Client: The target is the SecDF P1 head subdomain domain-containing protein from Mycobacteriaceae.

Target sequence: MVHRFSARGAAAWLGSAGLLAAALCGCQQAHKPAPPTSSTTAPPGTTAPPPPPPPVVKIAPLPVRPVTKSQPTTPAVKCPATDPNAPVKPTDALTTCDIGRTTVYTLGPETTQLGLLRVDPPKALTADYYELTLVLDPPSAAAWAAFTGAHLQDHVAFLRDNMVLEAPIIEQPATSGRIVLTTQTAQSAAQLAQLVGRPG

Starting antibody Fv, each chain numbered sequentially: VH: EVQLLESGGGLVQPGGSLRLSCAASGFKFGNYPMSWVRQAPGKGLEWVSAIGEFSDETYYADSVKGRFTISRDNSKNTLYLQMNSLRDEDTAVYYCAKFSQHGFSPFFSDWGQGTLVTVSS VL: DIQMTQSPSSLSASVGDRVTITCQASQDISIFLNWYQQRPGKAPKLLIFEASKLQTGVPSRFSGSGSGTDFTFTISSLQPEDIATYYCQQSKELPFTFGQGTKLEIK

The predicted pose of the binder on its target:
Amino acid sequence: MVHRFSARGAAAWLGSAGLLAAALCGCQQAHKPAPPTSSTTAPPGTTAPPPPPPPVVKIAPLPVRPVTKSQPTTPAVKCPATDPNAPVKPTDALTTCDIGRTTVYTLGPETTQLGLLRVDPPKALTADYYELTLVLDPPSAAAWAAFTGAHLQDHVAFLRDNMVLEAPIIEQPATSGRIVLTTQTAQSAAQLAQLVGRPG
Amino acid sequence: EVQLLESGGGLVQPGGSLRLSCAASGFKFGNYPMSWVRQAPGKGLEWVSAIGEFSDETYYADSVKGRFTISRDNSKNTLYLQMNSLRDEDTAVYYCAKFSQHGFSPFFSDWGQGTLVTVSS
Amino acid sequence: DIQMTQSPSSLSASVGDRVTITCQASQDISIFLNWYQQRPGKAPKLLIFEASKLQTGVPSRFSGSGSGTDFTFTISSLQPEDIATYYCQQSKELPFTFGQGTKLEIK
């Protein structure tokens, strides 16, 4: 994940709220720290069969695009306006911001879309740092492992609604079948989970 | 394997200039932000400057702002530090450092061996 | 600027000892704290990032913990090659700042 070094990019956002003004999280709302989340421990001594599944609601696939450029937002470098009458297609390049509106990204066409089985509940690492785990479906987990193994040190972005959720550099093959997103408040973590978990 | 090799240090009088270079190999240099960190003799580490992967964003410690210019040439895999109006307190070993990041947590993942800059008193 | 204060400034310990170094930030830095080792005459080397995560290739005797303003670095069983100065560094905001260092000697 590439992060900008401006005083606003590094400082404000590491210590401020997620965005919630117009876009979903990662950004501006510095809020009371959530208490460290107590993990629920439930060590079952048994292997009961899983309950019957509820009706399946498919989670929308997660688009992946290559990052060709990024730069911090400033009063002179603003997030692009969206045009609902001319939506950007997967095959088009895309210039957009992250959810927090701290960085403008220039992105190539989608290289893949990742299928998700579920989005786990957000986990607090501290009052100001949350993880959200996305569980890939088996074909996507295999494809993602192969893609990341072939694209080491490449800069990619995960998107929803043509906003960047996170834009990591691939440091090693991703073989866990999971993608971890990060954010800084309980509110932004919950909103990111809703956004990523939307039905297709 | 990441390798960073600094050069261009030496002895210079106060008010003088030097240009440091850092030759990088073993990673996709153009995809990573880079930094200079210095260490005065017998002292601790002090961050000096950083540059984004696309060269259009640079950051400086207040102690060097206006005197030092960080730059990079991605076609040559080289980071630079132009140091002007040098002062006695600029005497240090200057390290080239590569950033990596996990979530919102940047860190200096790899360091060169440094080049000594001595500003004569 | 965020000031980082390490304790102790120096220490001596025997091979096999548990060594603990603390680092205190002048304001809340969440988990954005890194630890570096600098052996005599050598460049710094990253050991730990994000307060507690071990860098690849770093022996498991090294560990870190803490959040907010108070952080701890531990060597569980000191080895002769661990003679070095250890630095904490905050990455919450620019300018990035380092602790003053803790010089560790054997014996």
């Amino acid at each position: 994940m590439v992060h900008r070094f401006s005083a606003r990019g590094a400082a404000a956002w590491l210590g401020s709220a997620g965005l919630l003004a117009a876009a979903l999280c990662g950004c501006q709302q510095a809020h009371k720290p959530a208490p460290p989340t107590s993990s629920t421990t439930a060590p079952p001594g048994t292997t009961a069969p899983p309950p019957p599944p509820p009706p399946v609601v498919k989670i929308a696939p997660l688009p992946v695009r290559p990052v060709t450029k990024s730069q911090p937002t400033t009063p002179a470098v603003k997030c692009p306006a969206t045009d609902p009458n001319a939506p950007v297609k997967p095959t088009d390049a895309l210039t957009t911001c992250d959810i927090g509106r701290t960085t403008v990204y220039t992105l190539g066409p989608e290289t893949t879309q990742l299928g998700l089985l579920r989005v786990d509940p957000p986990k607090a690492l501290t009052a100001d740092y949350y993880e959200l785990t996305l569980v890939l479906d088996p074909p996507s987990a295999a494809a993602w492992a192969a893609f990341t193994g072939a694209h080491l040190q490449d800069h990619v972005a995960f998107l929803r609604d043509n906003m960047v959720l996170e834009a990591p550099i691939i440091e090693q093959p991703a073989t866990s079948g999971r993608i971890v997103l990060t954010t800084q408040t309980a509110q932004s973590a919950a909103q990111l989970a809703q956004l990523v978990g939307r039905p297709g | 394997e990441v390798q960073l090799l600094e050069s261009g240090g030496g002895l210079v009088q106060p008010g003088g200039s030097l240009r440091l270079s850092c030759a990088a190999s073993g990673f996709k240099f153009g995809n990573y932000p880079m930094s200079w960190v210095r260490q005065a003799p017998g002292k601790g580490l002090e961050w000096v400057s950083a540059i984004g992967e696309f060269s259009d964003e640079t950051y400086y410690a207040d102690s060097v702002k206006g005197r030092f210019t960080i730059s990079r040439d991605n076609s040559k895999n080289t980071l630079y530090l132009q140091m002007n109006s040098l002062r006695d307190e600029d005497t240090a070993v200057y390290y080239c450092a590569k950033f990596s990041q996990h979530g919102f947590s940047p860190f200096f993942s790899d360091w060169g061996q440094g080049t000594l800059v001595t500003v004569s008193s | 600027d965020i000031q980082m204060t390490q304790s102790p400034s120096s220490l001596s310990a025997s091979v096999g000892d548990r060594v603990t170094i603390t680092c205190q930030a002048s304001q809340d830095i969440s988990i954005f704290l890194n630890w570096y080792q600098q052996r005599p005459g050598k460049a710094p080397k990253l050991l730990i990032f994000e307060a507690s995560k071990l860098q690849t290739g770093v022996p498991s005797r090294f560990s870190g913990s803490g959040s907010g303003t108070d952080f701890t670095f531990t060597i569980s069983s000191l080895q002769p090659e661990d003679i070095a100065t250890y630095y904490c560094q905050q990455s919450k905001e620019l300018p990035f700042t380092f602790g003053q260092g803790t010089k560790l000697e054997i014996k």

Consultant: All structures and binding effects here are computed, and none has been tested experimentally.

Client: What does VH Y59F+G103L do?

Consultant: The modelled interface deteriorates sharply. VH F59 keeps target F5 and adds W13, but VH L103, like the glycine, only grazes the target. The pose shifts and VH K28 loses its hydrogen bond to the target L152 backbone. Neither mutation can be blamed individually.

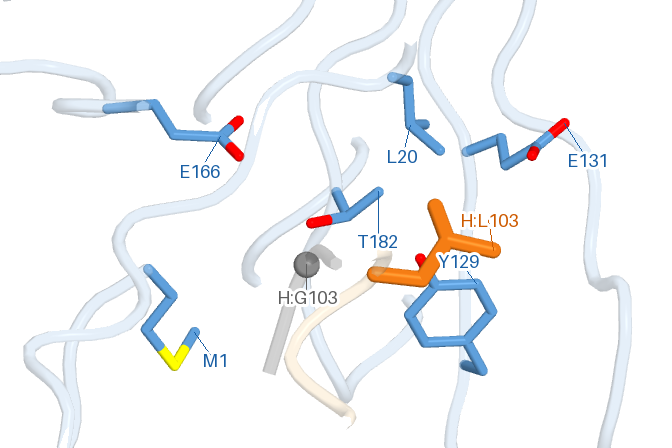
VH G103L near target Y129, E131 and T182, with the old side chain gray, the new orange and the target blue. In every panel, a dashed line is a polar contact in that particular model; the description keeps to bonds found in a majority of the models.

Client: And VH E57Q+F104H with VL F32Y?

Consultant: Predicted affinity is lower. VH Q57 gives up a salt bridge to target R4. VH F104 lay against target Y129 and T182 to Q184, whereas histidine keeps only T182. These losses probably outweigh VL Y32's new hydrogen bond to target Q184.

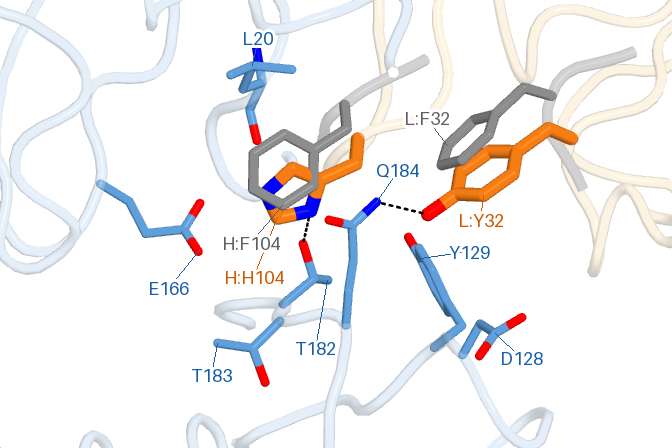
VH F104H and VL F32Y near target Y129, T182 and Q184.

Client: How about VH P33A+G52P?

Consultant: The modelled interaction gets stronger, making this the running best. VH position 33 leaves target F5, while the new proline in CDR-H2 rests against target W13, plausibly a good surface for its nonpolar ring. In the shifted pose, VH N31 also gains packing and a backbone hydrogen bond with target H155.

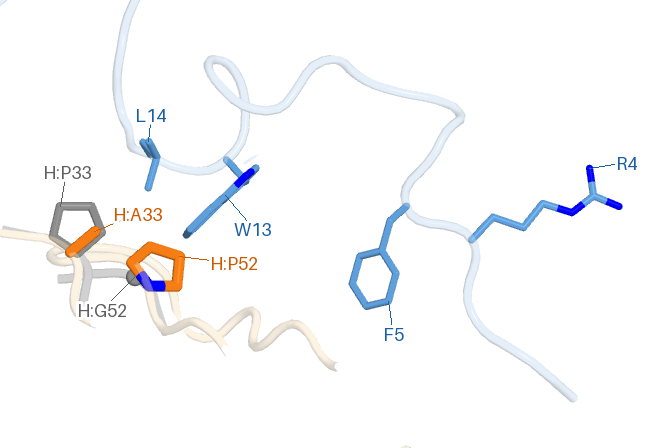
VH P33A+G52P near target F5, W13 and L14.

Client: What if we add VH S100R and VL F96L?

Consultant: That is expected to hurt. VH R100 forms a salt bridge with target E171, which serine hardly reached, and VL L96 brushes target W13. But the pose moves, and VH N31 and E53 lose their hydrogen bonds to target H155, which may cost more.

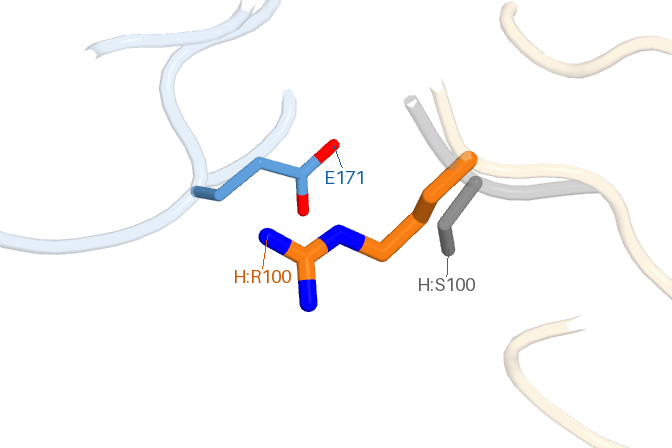
VH S100R beside target E171.

Client: VH E53D+T58S with VL L94Q?

Consultant: The modelled interface deteriorates. VH E53 hydrogen-bonded to target H155; the shorter aspartate seems to lack the reach, and VH N31 lets go of H155 too. VH position 58 has no stable contact either way, and VL Q94 still meets target F5.

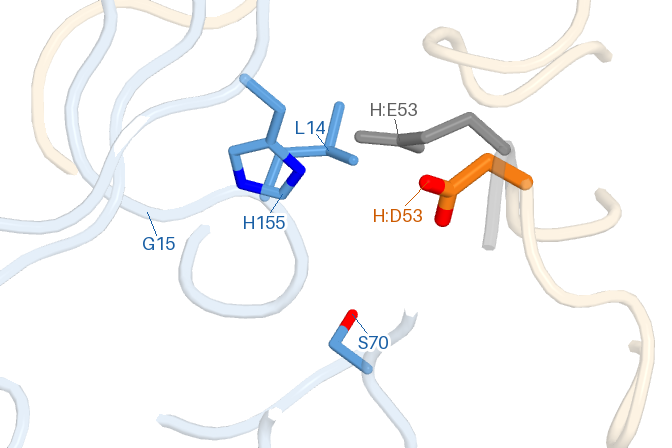
VH E53D near target L14, S70 and H155.

Client: What about VH S55T+P106K?

Consultant: Predicted affinity is higher, so both are carried forward. VH T55 loses serine's contact with target Q71 here. In CDR-H3, proline touched target L14, while K106 covers both W13 and L14, probably using its long hydrocarbon stem. VH Y59 also settles against target G9 and A10 in the same helix, hydrogen-bonding to the G9 backbone.

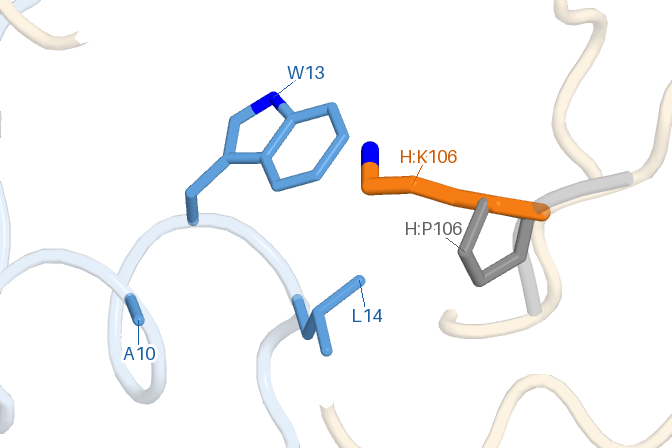
VH P106K near target A10, W13 and L14.

Client: How does VH Y32R+H102I fare?

Consultant: The modelled interaction gets weaker. VH Y32 lay across target Q153, I169 and E171, hydrogen-bonding to E171. Arginine makes that a salt bridge but drops Q153. Although VH I102 finds target A21, VL F96 comes away from target W13 and L14, so charge pairing apparently cannot offset the lost packing.

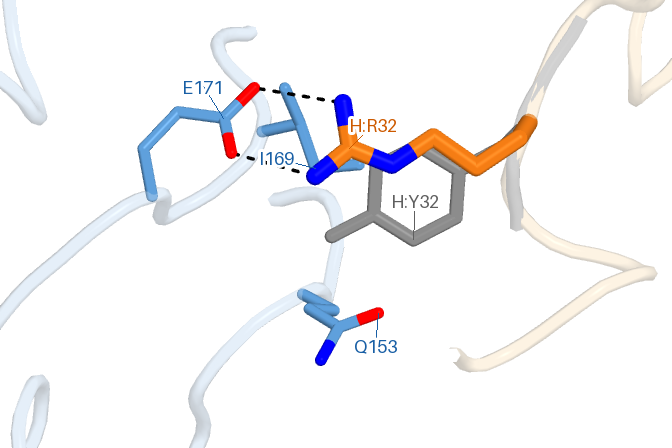
VH Y32R near target Q153, I169 and E171.

Client: And VH N31D+F54W+F104L?

Consultant: Predicted affinity is much lower. VH D31 loses asparagine's hydrogen bonds to target Q153 and H155. VH F54 spanned target V67 to S70 and H155, but tryptophan, perhaps too bulky, meets only P72. VH L104 keeps target Y129 and Q184 while losing G15, T182 and T183. The damage is too widespread to assign to one mutation.

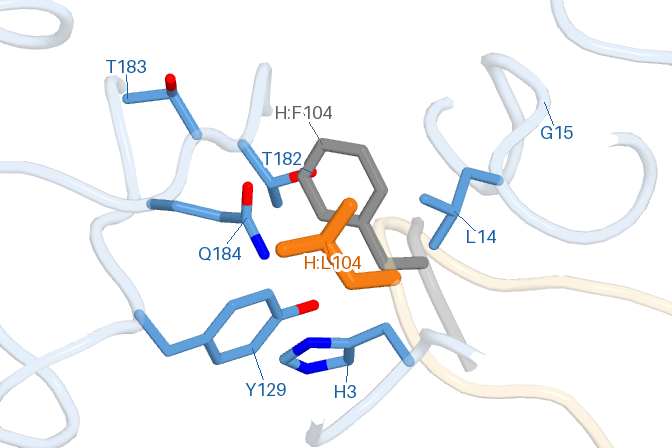
VH F104L near target Y129 and T182 to Q184.

Client: VH Y32W with VL L94E?

Consultant: This pair is expected to hurt. VH W32 preserves tyrosine's packing, with its hydrogen bond moving from target E171 to Q153. VL L94 sat on target W13 and L14; glutamate, presumably ill suited to that greasy patch, meets R4 and F5 instead. VH Y59 also leaves target G9 and A10.

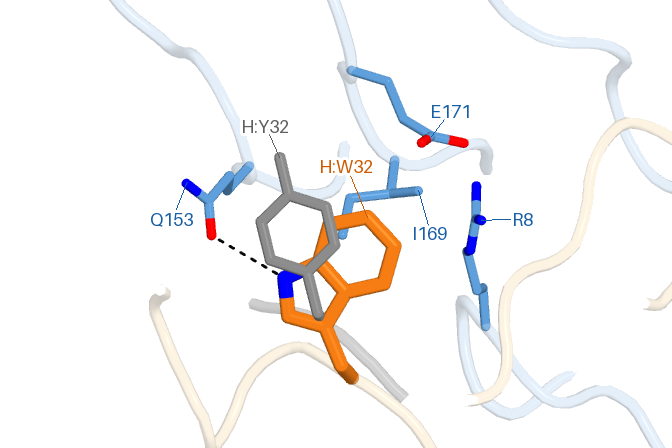
VH Y32W near target Q153, I169 and E171.

Client: What happens with VH F104L and VL E93R?

Consultant: Predicted affinity is essentially unchanged, and the running best stays. VH L104 retains the backbone hydrogen bond to target Y129 and all of phenylalanine's packing except target G15, suggesting that an aromatic ring is unnecessary. VL position 93 merely skims target L14 with either charge.

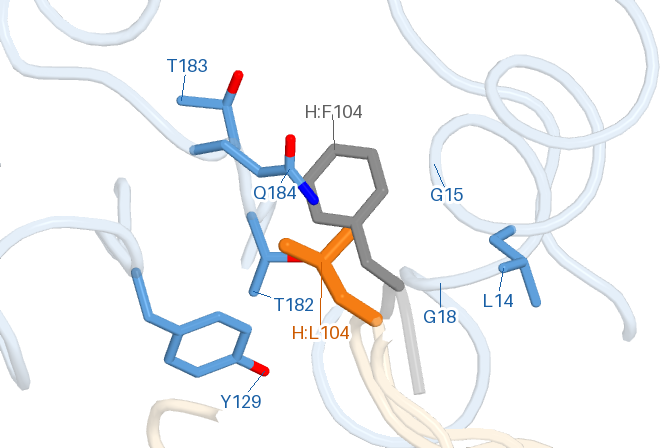
VH F104L near target G15, Y129 and T182 to Q184.

Client: And VH E53D+F104D?

Consultant: The modelled interface deteriorates greatly. VH D53 again loses its hold on target H155. VH D104 keeps target Y129 but sheds G15 and T182 to Q184, and VH Y59 slips off the target helix. A small charged side chain is probably a poor fit at VH 104.

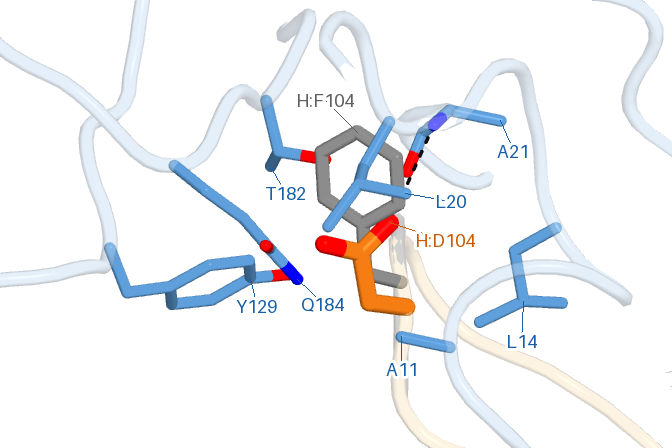
VH F104D near target Y129, T182 and Q184.

Client: How about VH S100R+F104L with VL I31L?

Consultant: The modelled interface improves, giving a new running best. VH R100 again pairs with target E171, now without the loss at H155. VH L104 holds target Y129 and T182 to Q184, and VL position 31 extends from target Y129 to L125 and T126. Since F104L appeared in a neutral variant, the salt bridge or the wider VL packing likely supplies the gain.

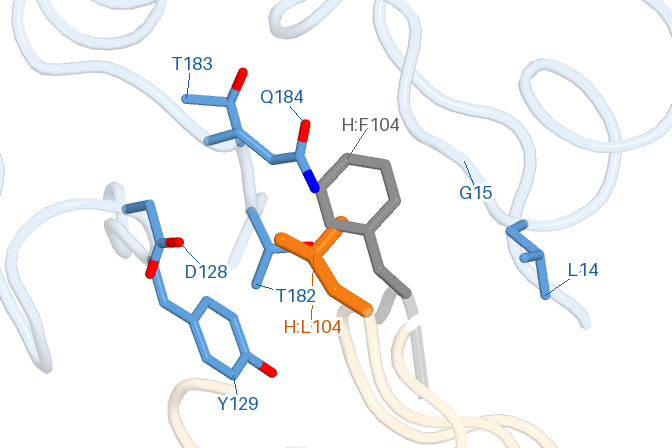
VH F104L near target Y129 and T182 to Q184.

Client: What about VL E50L+L94F?

Consultant: The modelled interaction is about as strong, so neither is kept. VL L50 still touches target Y129 but cannot hydrogen-bond to it, and VL F94 takes over leucine's place on target W13. The VH R100 salt bridge disappears as the pose shifts; the contacts don't explain why these losses cost so little.

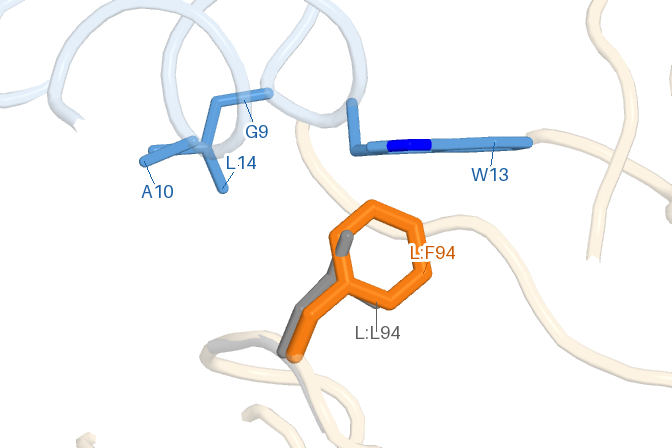
VL L94F near target W13 and L14.

Client: VH P52W+H102E?

Consultant: Little change in affinity is predicted, and the running best stands. VH position 52 trades target W13 for R4 and F5, while VH 102 remains at the edge of target Y129. VH A33 and A50 lose W13, but VH K106 and VL L94 gain target F5, perhaps compensating.

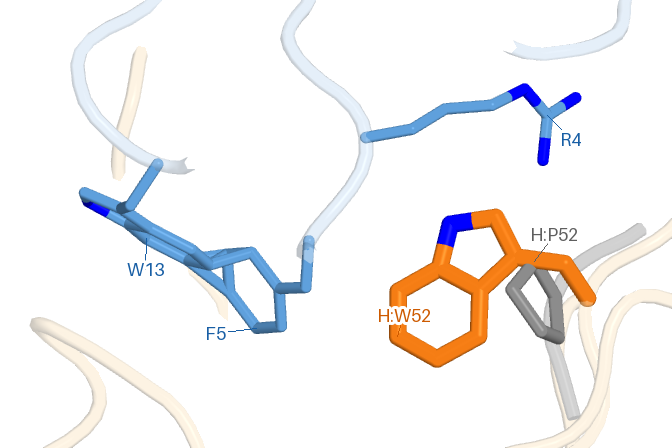
VH P52W near target R4, F5 and W13.

Client: What does VH N31D+F54L+F99E do?

Consultant: Predicted affinity is far lower, and no reliable pose emerges. The original residues held target Q153 and H155, the V67 to S70 stretch, and W13, respectively. Disturbing all three sites may be too much, but the new contacts are unknown.

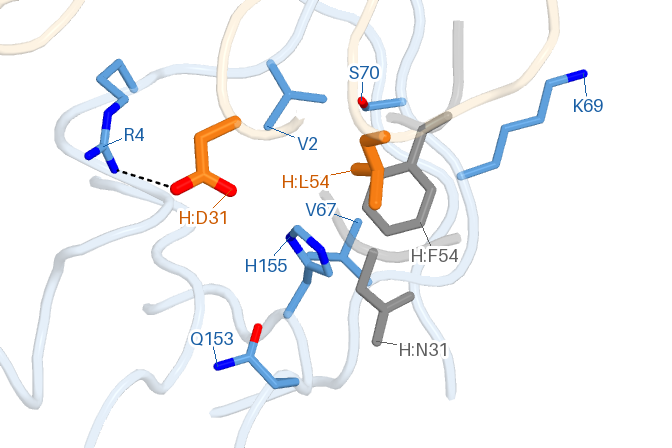
VH F54L+N31D near target V67, K69, S70, Q153 and H155.

Client: And VH F54N with VL S30G?

Consultant: This is expected to hurt badly, and the binder's placement is again uncertain. Asparagine lacks the ring that covered target V67 to S70 and H155, and glycine lacks the hydroxyl that could hydrogen-bond to target T126 and D128. Either loss could matter.

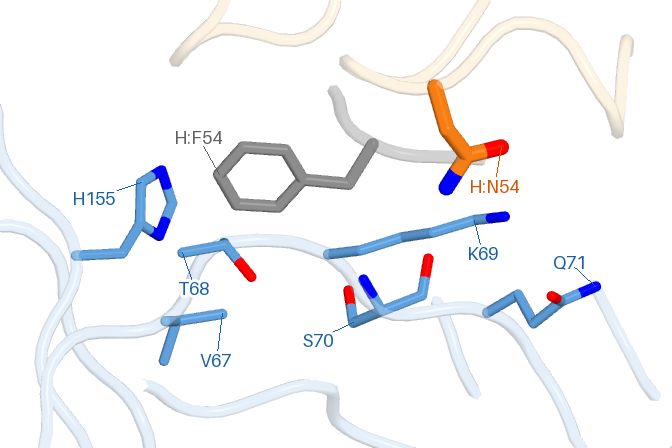
VH F54N, overlaid on the earlier design's pose, near target V67 to Q71 and H155.

Client: Which design is best overall?

Consultant: The one carrying VH P33A+G52P+S55T+S100R+F104L+P106K and VL I31L. Its predicted affinity is much higher than the start's, with a confidently modelled interface.

Final sequence: VH: EVQLLESGGGLVQPGGSLRLSCAASGFKFGNYAMSWVRQAPGKGLEWVSAIPEFTDETYYADSVKGRFTISRDNSKNTLYLQMNSLRDEDTAVYYCAKFRQHGLSKFFSDWGQGTLVTVSS VL: DIQMTQSPSSLSASVGDRVTITCQASQDISLFLNWYQQRPGKAPKLLIFEASKLQTGVPSRFSGSGSGTDFTFTISSLQPEDIATYYCQQSKELPFTFGQGTKLEIK

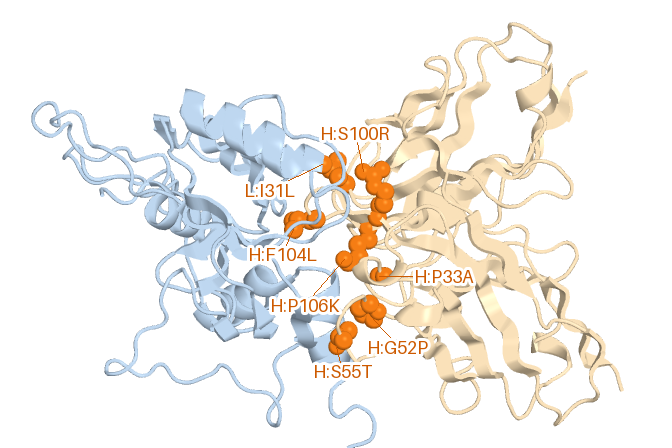
The final complex, with the target pale blue, the binder pale orange and mutated side chains as orange spheres.

Client: So what does this target want from a binder?

Consultant: The predictions favor nonpolar packing around target W13 and L14, from VH A33, P52, Y59, F99 and K106's stem, plus VL L94 and F96. At target Y129 and its neighbors, they favor leucine or phenylalanine at VH 104, supported by VL L31 and F32. Target L152 to H155 suits the hydrogen bonding of VH K28 and N31, while E171 suits VH Y32 and, depending on accompanying mutations, R100. Target V67 to S70 appears to want VH F54.

They disfavor replacing VH F54 or Y32, aspartate at VH 31, 53 or 104, histidine at VH 104, and glutamine or glutamate at VL 94. Mutations always came in combinations, so these individual preferences remain inferences.